Designing a nanobody against a DUF503 protein

The target is a DUF503 domain-containing protein from an unclassified Spirochaetota bacterium, possibly just one domain of it. Its binding site spans a helical face (S71, I74, D75, E78), a loop (including I85) and a strand running from H86 to Y90.

Target sequence: MKVLVSKLVFIIPYSSSLKDKRNIIRAIKDRVWSKFRASISEVEEQNSIQRAVLGLVYVSNDSKLLESLLSKIIDMLETSFPGLIHDYEYYVETH

Starting nanobody: QVQLVESGGGSVQAGGSLRLSCAASGRTISDYNMAWFRQAPGKERENVAVIRAVGDSAYYAESVKGRFTISRDNAKNTVYLQMNSLKPEDTAVYYCAAIPPGRLSRDNLSKYDYWGQGTQVTVSS

A model of the two together, with the target as the first chain:
Amino acid sequence: MKVLVSKLVFIIPYSSSLKDKRNIIRAIKDRVWSKFRASISEVEEQNSIQRAVLGLVYVSNDSKLLESLLSKIIDMLETSFPGLIHDYEYYVETH
Amino acid sequence: QVQLVESGGGSVQAGGSLRLSCAASGRTISDYNMAWFRQAPGKERENVAVIRAVGDSAYYAESVKGRFTISRDNAKNTVYLQMNSLKPEDTAVYYCAAIPPGRLSRDNLSKYDYWGQGTQVTVSS
């Protein structure tokens, strides 16, 4: 069993309140779930107005499939929410 | 091992253009996120642009958006930085760098596995 674990850092310079940030993060989460069925949640910096850290996981038998999935998720996020991704990293765990 | 060699630096008048090239050898760069950094005298090395290995998404420092374009040619194993509308504050040594596709960071220099030796760009007023 292979598990994709990823951390994605977003910077949202036009966000002016926690409500603004949470609405944008909700839109990101909904798009990722609706398009890819990947589990995604805000995991750090919940009190920051302009910065968010999202954790993402997905399970498969195939590491190449998991890497391809993350690449497609990042491509979609750059199309739908251009320029918001600041940093990311991932690894694949074997269980 | 990857070796990165920058070229295309030089002196230019303000408002001019230059194209930097970063030729890679030893390994293909098609799997790497590639970046340009710069360091002005007395300043810290800063990110200028990043291009992802997959999807060709690019990120730019705010100070260069709309003027600089990062691109790659995987057939030539080369990354480019097209610099237009150059300003004196663009004067710096420009470095090419590579990071694996599973990671991207704009601020953390230690995340980049390979670096070129740099090419000087001088913009006079």
């Amino acid at each position: 069993m292979k598990v994709l674990v990823s951390k994605l850092v977003f910077i949202i310079p036009y966000s002016s309140s926690l409500k603004d940030k949470r609405n944008i993060i909700r839109a990101i989460k909904d798009r990722v779930w609706s398009k890819f069925r990947a589990s995604i949640s805000e995991v750090e910096e919940q009190n920051s107005i302009q910065r968010a850290v999202l954790g993402l996981v997905y399970v498969s038998n195939d590491s190449k499939l998991l890497e391809s999935l993350l690449s497609k998720i990042i491509d979609m996020l750059e199309t739908s929410f251009p320029g918001l991704i600041h940093d990311y990293e991932y690894y694949v765990e074997t269980h | 091992q990857v070796q990165l060699v920058e070229s295309g630096g030089g002196s230019v008048q303000a408002g001019g253009s230059l194209r930097l090239s970063c030729a890679a050898s030893g390994r293909t760069i098609s799997d790497y996120n590639m970046a340009w950094f710069r360091q002005a005298p007395g300043k810290e090395r800063e990110n200028v642009a990043v291009i992802r290995a997959v999807g060709d998404s690019a990120y730019y420092a705010e100070s260069v958006k709309g003027r600089f374009t990062i691109s790659r040619d995987n057939a030539k194993n080369t990354v480019y930085l097209q610099m237009n509308s150059l300003k004196p504050e663009d004067t710096a040594v420009y470095y090419c760098a590579a990071i694996p596709p599973g990671r991207l960071s704009r601020d953390n220099l230690s995340k980049y596995d390979y670096w070129g030796q740099g090419t000087q760009v001088t913009v006079s007023s």

All structures and binding outcomes here come from computation, not experiment. Numbering is sequential along each chain, with no antibody scheme. Below, residues numbered 70 to 90 are the target's, and all others are the binder's.

Initially, the binder's CDR2 loop meets the helix: R52 forms a salt bridge with D75, and Y59 hydrogen-bonds to E78. CDR3 follows the target strand, with G102 and L104 making backbone hydrogen bonds to Y90 and Y88. Each trial modifies the current lead, the best design so far.

1. Where is the N33R and R103V variant predicted to land relative to the starting design? Below it. In CDR1, N33 only grazes target Y88, while R103 in CDR3 rests against E89. The variant has no reliable pose, so its contacts are unknown, and neither substitution can be singled out.

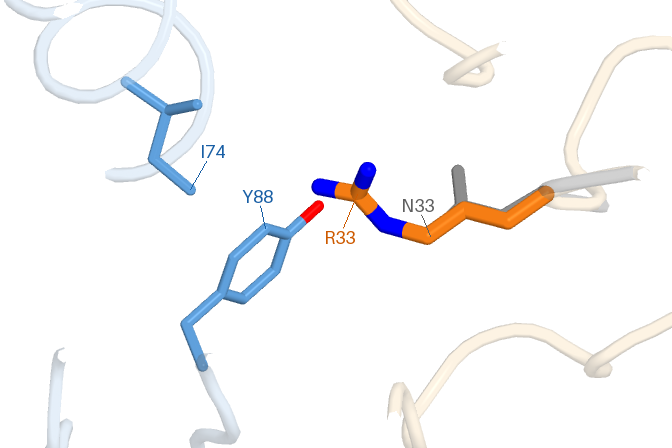
N33R near target I74 and Y88, overlaid on the earlier pose, with the old side chain gray, the new one orange and target residues blue. These views use one predicted model apiece and draw its polar contacts as dashes; some don't hold up in repeat predictions, and the text doesn't count them.

2. Would you call V54L with G102E a predicted gain, loss or neutral change? A large gain, and both substitutions enter the current lead. E102 keeps glycine's backbone hydrogen bond to target Y90 and adds a side chain that packs against it. L54 in CDR2 makes only glancing contact, as valine does. Nearby, R52 gains hydrogen bonds to S71 and Y88, and G55 bonds to S71. The added packing may help, but the credit belongs to the pair.

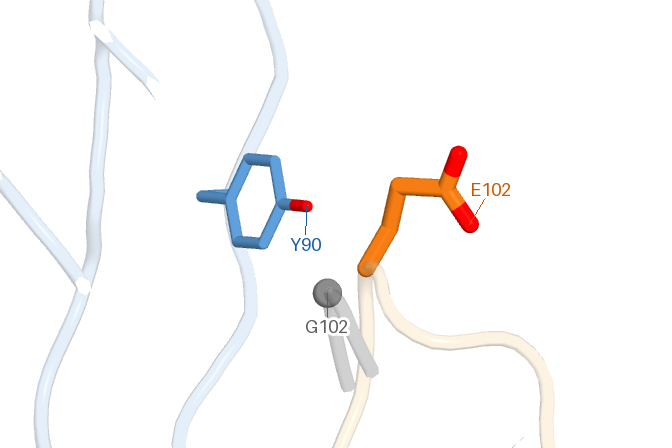
G102E beside target Y90.

3. Should S57G with E102R be considered a predicted gain-of-binding variant? No, it is expected to lose binding. R102 preserves both the backbone bond and the packing at target Y90. In CDR2, however, glycine gives up S57's contact with E78, and R52 loses its bond to Y88. Either substitution could be responsible.

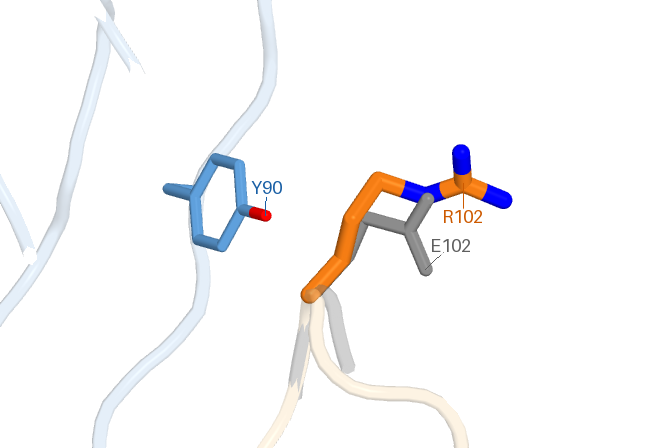
E102R beside target Y90.

4. In predicted binding, is R106F an improvement or a regression? A large regression. In CDR3, phenylalanine retains the contacts with target H86 and D87 but cannot make arginine's hydrogen bond to the G83 backbone. CDR2 also loses bonds to D75, E78 and Y88, suggesting that a bulky ring here disturbs how the whole binder sits.

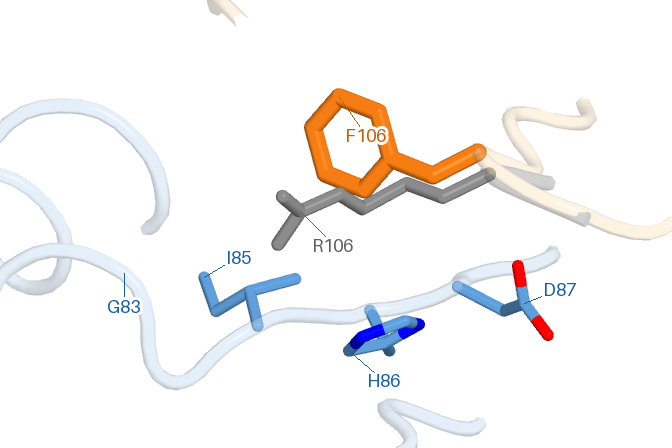
R106F with target G83, I85, H86 and D87.

5. Where does G55V with D56I fall against the current lead in predicted binding? Below it. V55 packs against target D75 but lacks glycine's backbone bond to S71. I56 removes an acid from beside the acidic D75, yet also loses the backbone bond to it. Two branched side chains may suit this stretch of CDR2 poorly.

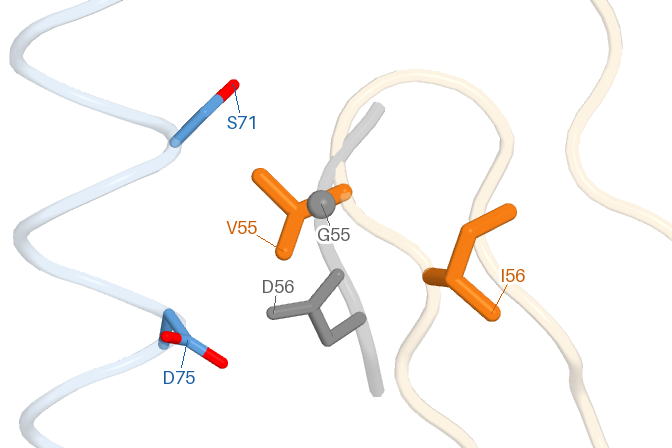
G55V and D56I with target S71 and D75.

6. Is N33E a gain, a loss or neutral for modelled binding? A large loss. Asparagine just brushes target Y88, and the glutamate variant cannot be placed with confidence, so contacts offer no explanation. Both charged replacements tried here appear in poorer designs, hinting that a small neutral residue fits better.

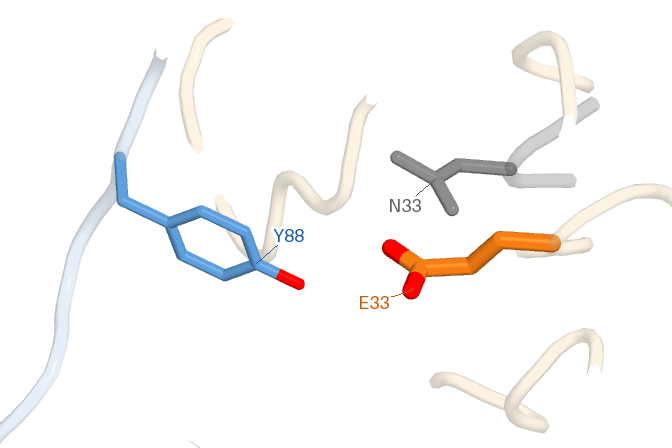
N33E near target Y88.

7. Does R52Y count as a predicted gain of binding? No, it is about neutral, and the current lead stays. Tyrosine gives up arginine's salt bridge to target D75 and its bonds to S71 and Y88, but still packs on I74. It also takes over packing and hydrogen bonding at E78 from Y59, while N33 bonds to Y88. These new contacts seem to offset the old.

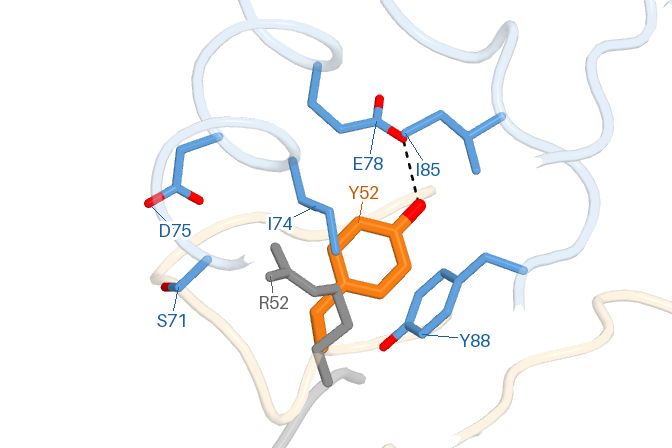
R52Y with target S71, I74, D75, E78, I85 and Y88.

8. Is R52Q with D56Y expected to improve binding or set it back? The expected setback is large. Q52 contacts target Y88 but loses S71, I74 and the salt bridge to D75. Y56 finds no lasting contact in place of aspartate's backbone bond to D75. Together they appear to loosen CDR2's hold on the helix.

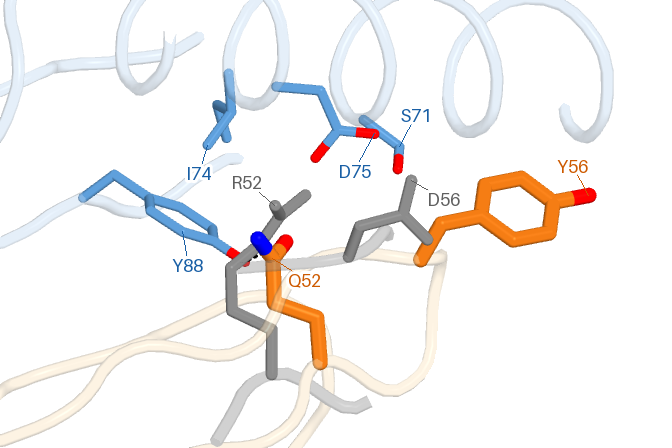
R52Q and D56Y with target S71, I74, D75 and Y88.

9. Where do the predictions put S57G alone relative to the current lead? Below it. Serine packs against target E78, whereas glycine merely skims D75, and Y59's bond to E78 also goes. Removing the side chain probably costs packing and makes the loop more flexible. This substitution could account for the loss in trial 3 without any harm from E102R.

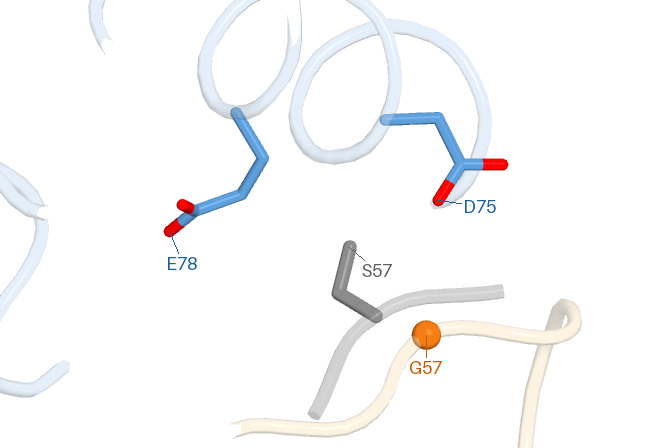
S57G with target D75 and E78.

10. How would you classify the predicted effect of R103S with L104G: gain, loss or neutral? A large loss. Position 103 touches the target only lightly with either residue. G104 keeps the backbone bond to Y88 but loses leucine's packing against it, and R52 trades its contacts with S71, I74 and D75 for a salt bridge to E78. The missing leucine is the likelier cause, though it is not tested alone.

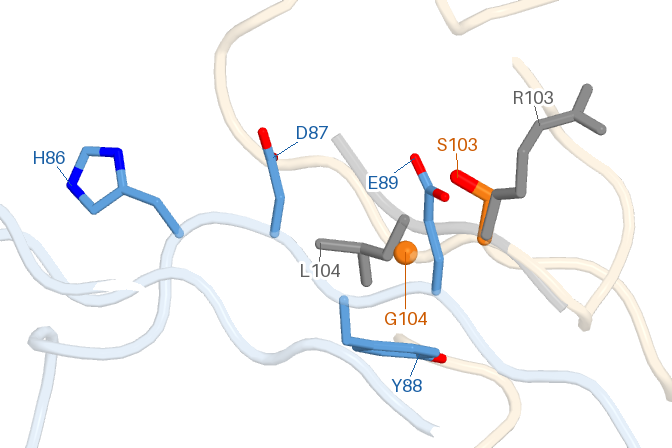
L104G and R103S with target H86, D87, Y88 and E89.

11. Should R52F with L104F be expected to gain binding? No, the prediction is about neutral, so neither is kept. F52 replaces arginine's polar bonds with packing across target I74, E78 and Y88, while Y59 loses touch with E78. F104 keeps leucine's hold on Y88 and extends along H86 and D87. Broader packing may compensate for the lost polar contacts.

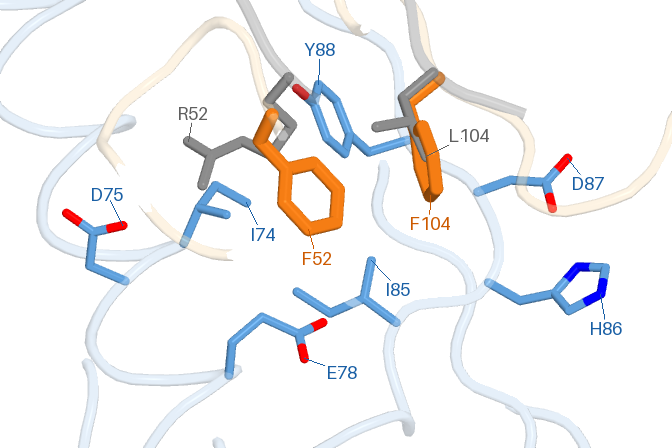
R52F and L104F with target I74, D75, E78, I85, H86, D87 and Y88.

12. In computed binding, is G55S with R103P an advance or a regression? A large regression. In the current lead, G55 bonds to target S71 through its backbone, and R103 lightly touches Y88 and E89. The variant yields no trustworthy pose. Proline might distort CDR3 between its strand-pairing residues, or position 55 might need glycine's flexibility, but this trial cannot distinguish the two.

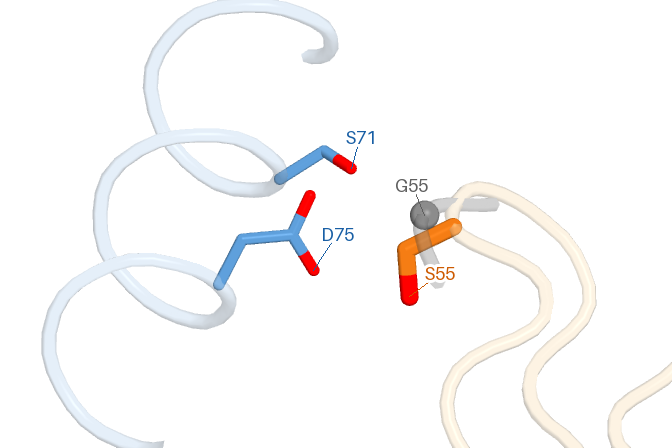
G55S near target S71 and D75, overlaid on the earlier pose.

13. Where is S105N with R106K predicted to stand against the current lead? Below it. N105 keeps serine's hydrogen bond to target D87 and adds packing. K106 stays against H86 but bonds to the backbone of I85 instead of G83, and its own backbone bonds to H86 and D87 disappear. R52 also loses bonds to S71 and Y88. Keeping the positive charge does not, in this pair, preserve the fit.

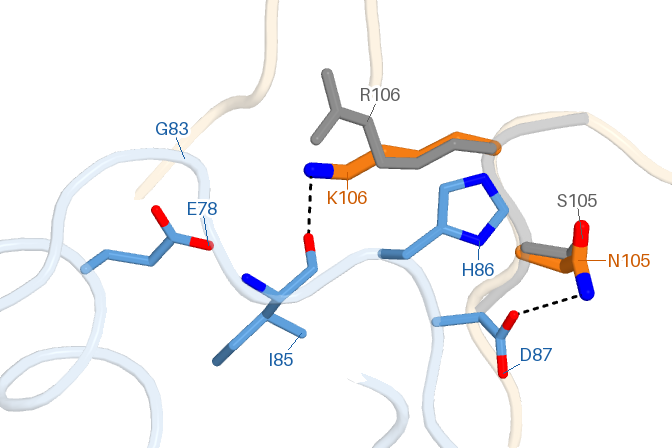
R106K and S105N with target E78, G83, I85, H86 and D87.

14. Is R52L with R106M best described as a predicted gain, a loss or neutral? A large loss. L52 packs only on target Y88, abandoning the helix. M106 still lies against H86 but loses the hydrogen bonds to it and to G83. D56 and Y59 also lose their bonds to the helix, so both loops seem to weaken together.

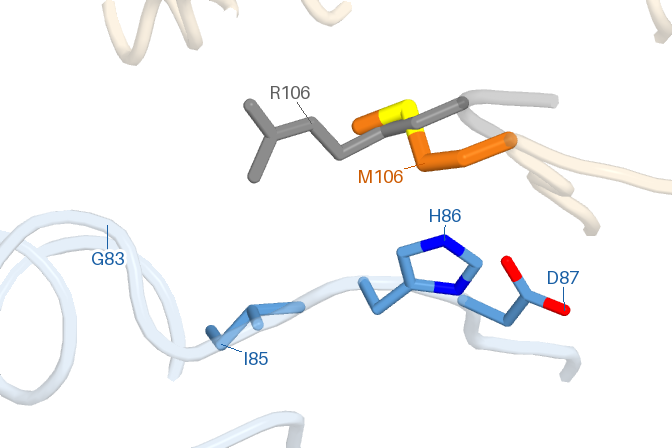
R106M with target G83, I85, H86 and D87.

15. Is R52F alone a gain-of-binding variant in the predictions? No, it loses binding. The ring packs on target I74 and E78 but supplies neither arginine's salt bridge nor tyrosine's hydrogen bond, suggesting that this position benefits from a polar tip. Since the same substitution breaks even in trial 11, L104F appears to help in that setting.

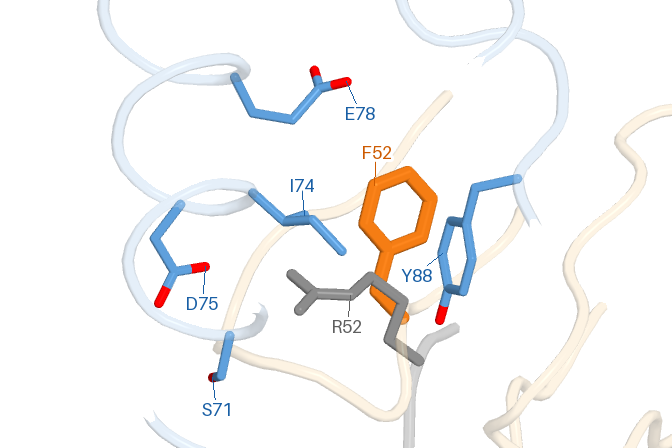
R52F with target S71, I74, D75, E78 and Y88.

16. For predicted binding, is Y59M an improvement or a regression? An improvement, and it joins the current lead. Methionine drops the hydrogen bond to target E78 but keeps the packing, perhaps because its flexible chain fits more easily. R52 now packs against Y88, and L54 engages S71. R52's earlier hydrogen bonds to S71 and Y88 go, as does R106's to G83, so those bonds are not indispensable.

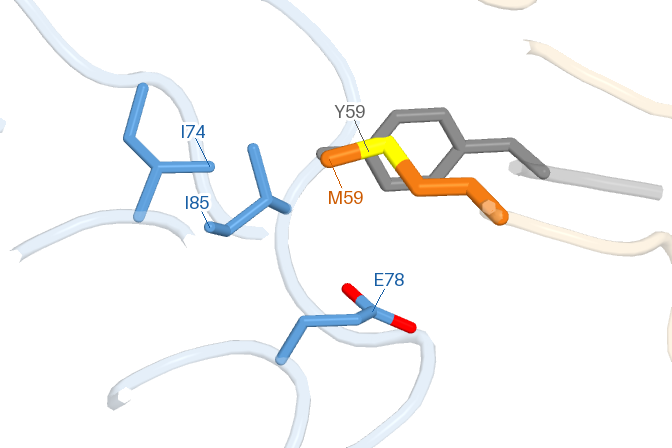
Y59M with target I74, E78 and I85.

17. Where does S57A with P101I land relative to the current lead in predicted binding? Above it, and both are carried forward. S57 by now hydrogen-bonds to target D75 through both side chain and backbone. Alanine keeps the backbone bond and the packing on D75 and E78, so the hydroxyl seems dispensable. In CDR3, I101 touches Y88 and Y90 as faintly as proline, while R103 gains packing on E89. The contacts do not clearly explain the gain.

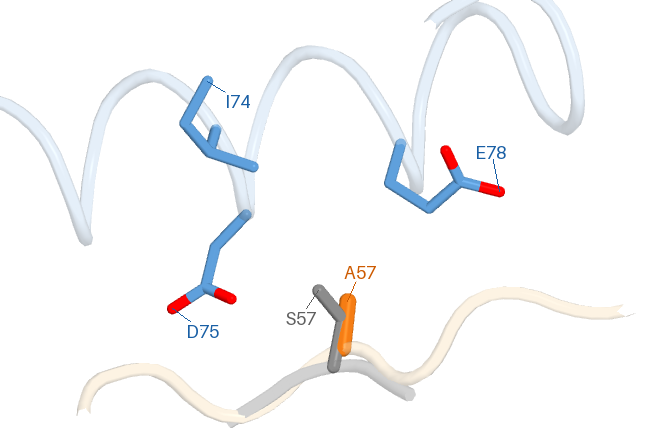
S57A with target I74, D75 and E78.

18. Is D56Y with R106T a gain, a loss or neutral for expected binding? About neutral, so the current lead stands. Y56 keeps the backbone bond to target D75, replaces the charge repulsion with packing, and hydrogen-bonds to T79. T106 preserves the backbone bond and packing at H86 and adds a side-chain bond to its backbone. Both may be tolerated, or one may offset the other.

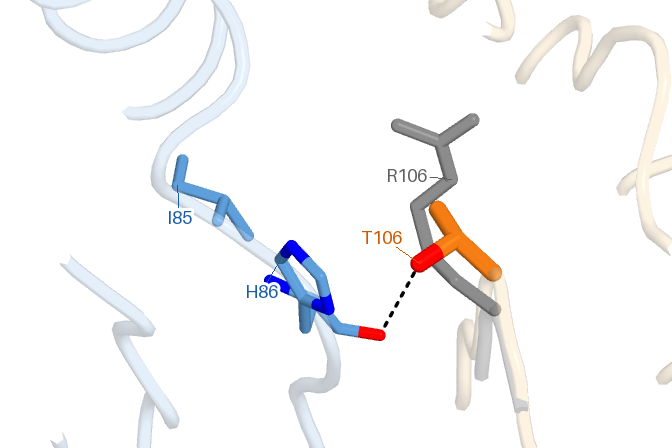
R106T with target I85 and H86.

The best design is the one from trial 17, carrying V54L, S57A, Y59M, P101I and G102E. Its modelled interface is confident, and it is predicted to bind far better than the start.

Final nanobody: QVQLVESGGGSVQAGGSLRLSCAASGRTISDYNMAWFRQAPGKERENVAVIRALGDAAMYAESVKGRFTISRDNAKNTVYLQMNSLKPEDTAVYYCAAIPIERLSRDNLSKYDYWGQGTQVTVSS

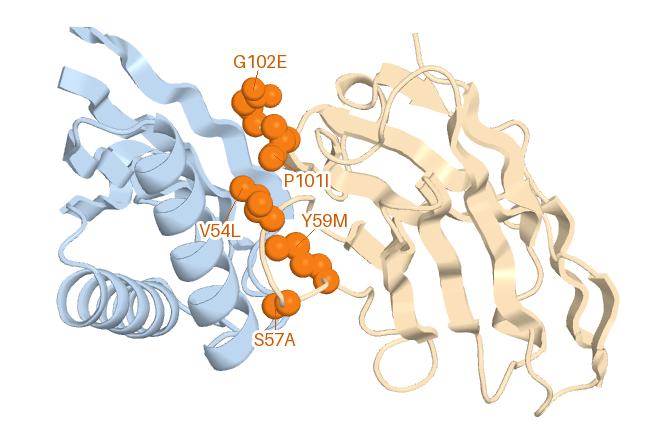
The final complex, with the target pale blue, the binder pale orange and side chains that differ from the start as orange spheres.

What does this target want from a binder? Along its strand, the predictions favor backbone pairing from CDR3 positions 102, 104 and 106 to target Y90, Y88 and H86, each reinforced by side-chain packing. Glutamate serves at 102, and leucine or possibly phenylalanine at 104. Position 106 favors arginine, with threonine holding level alongside D56Y. S105 and K111 add polar contacts to D87.

Against the helix, the predictions favor a large residue with a polar tip at 52, either arginine, which covers I74 and pairs with D75, or tyrosine. They also favor a small side chain at 57 against D75 and E78, and methionine at 59 against E78 and I85.

On single substitutions, the predictions argue against glutamate at 33, phenylalanine at 52 or 106, and glycine at 57. Paired substitutions suggest, less firmly, keeping G55 and R103 and avoiding glycine at 104.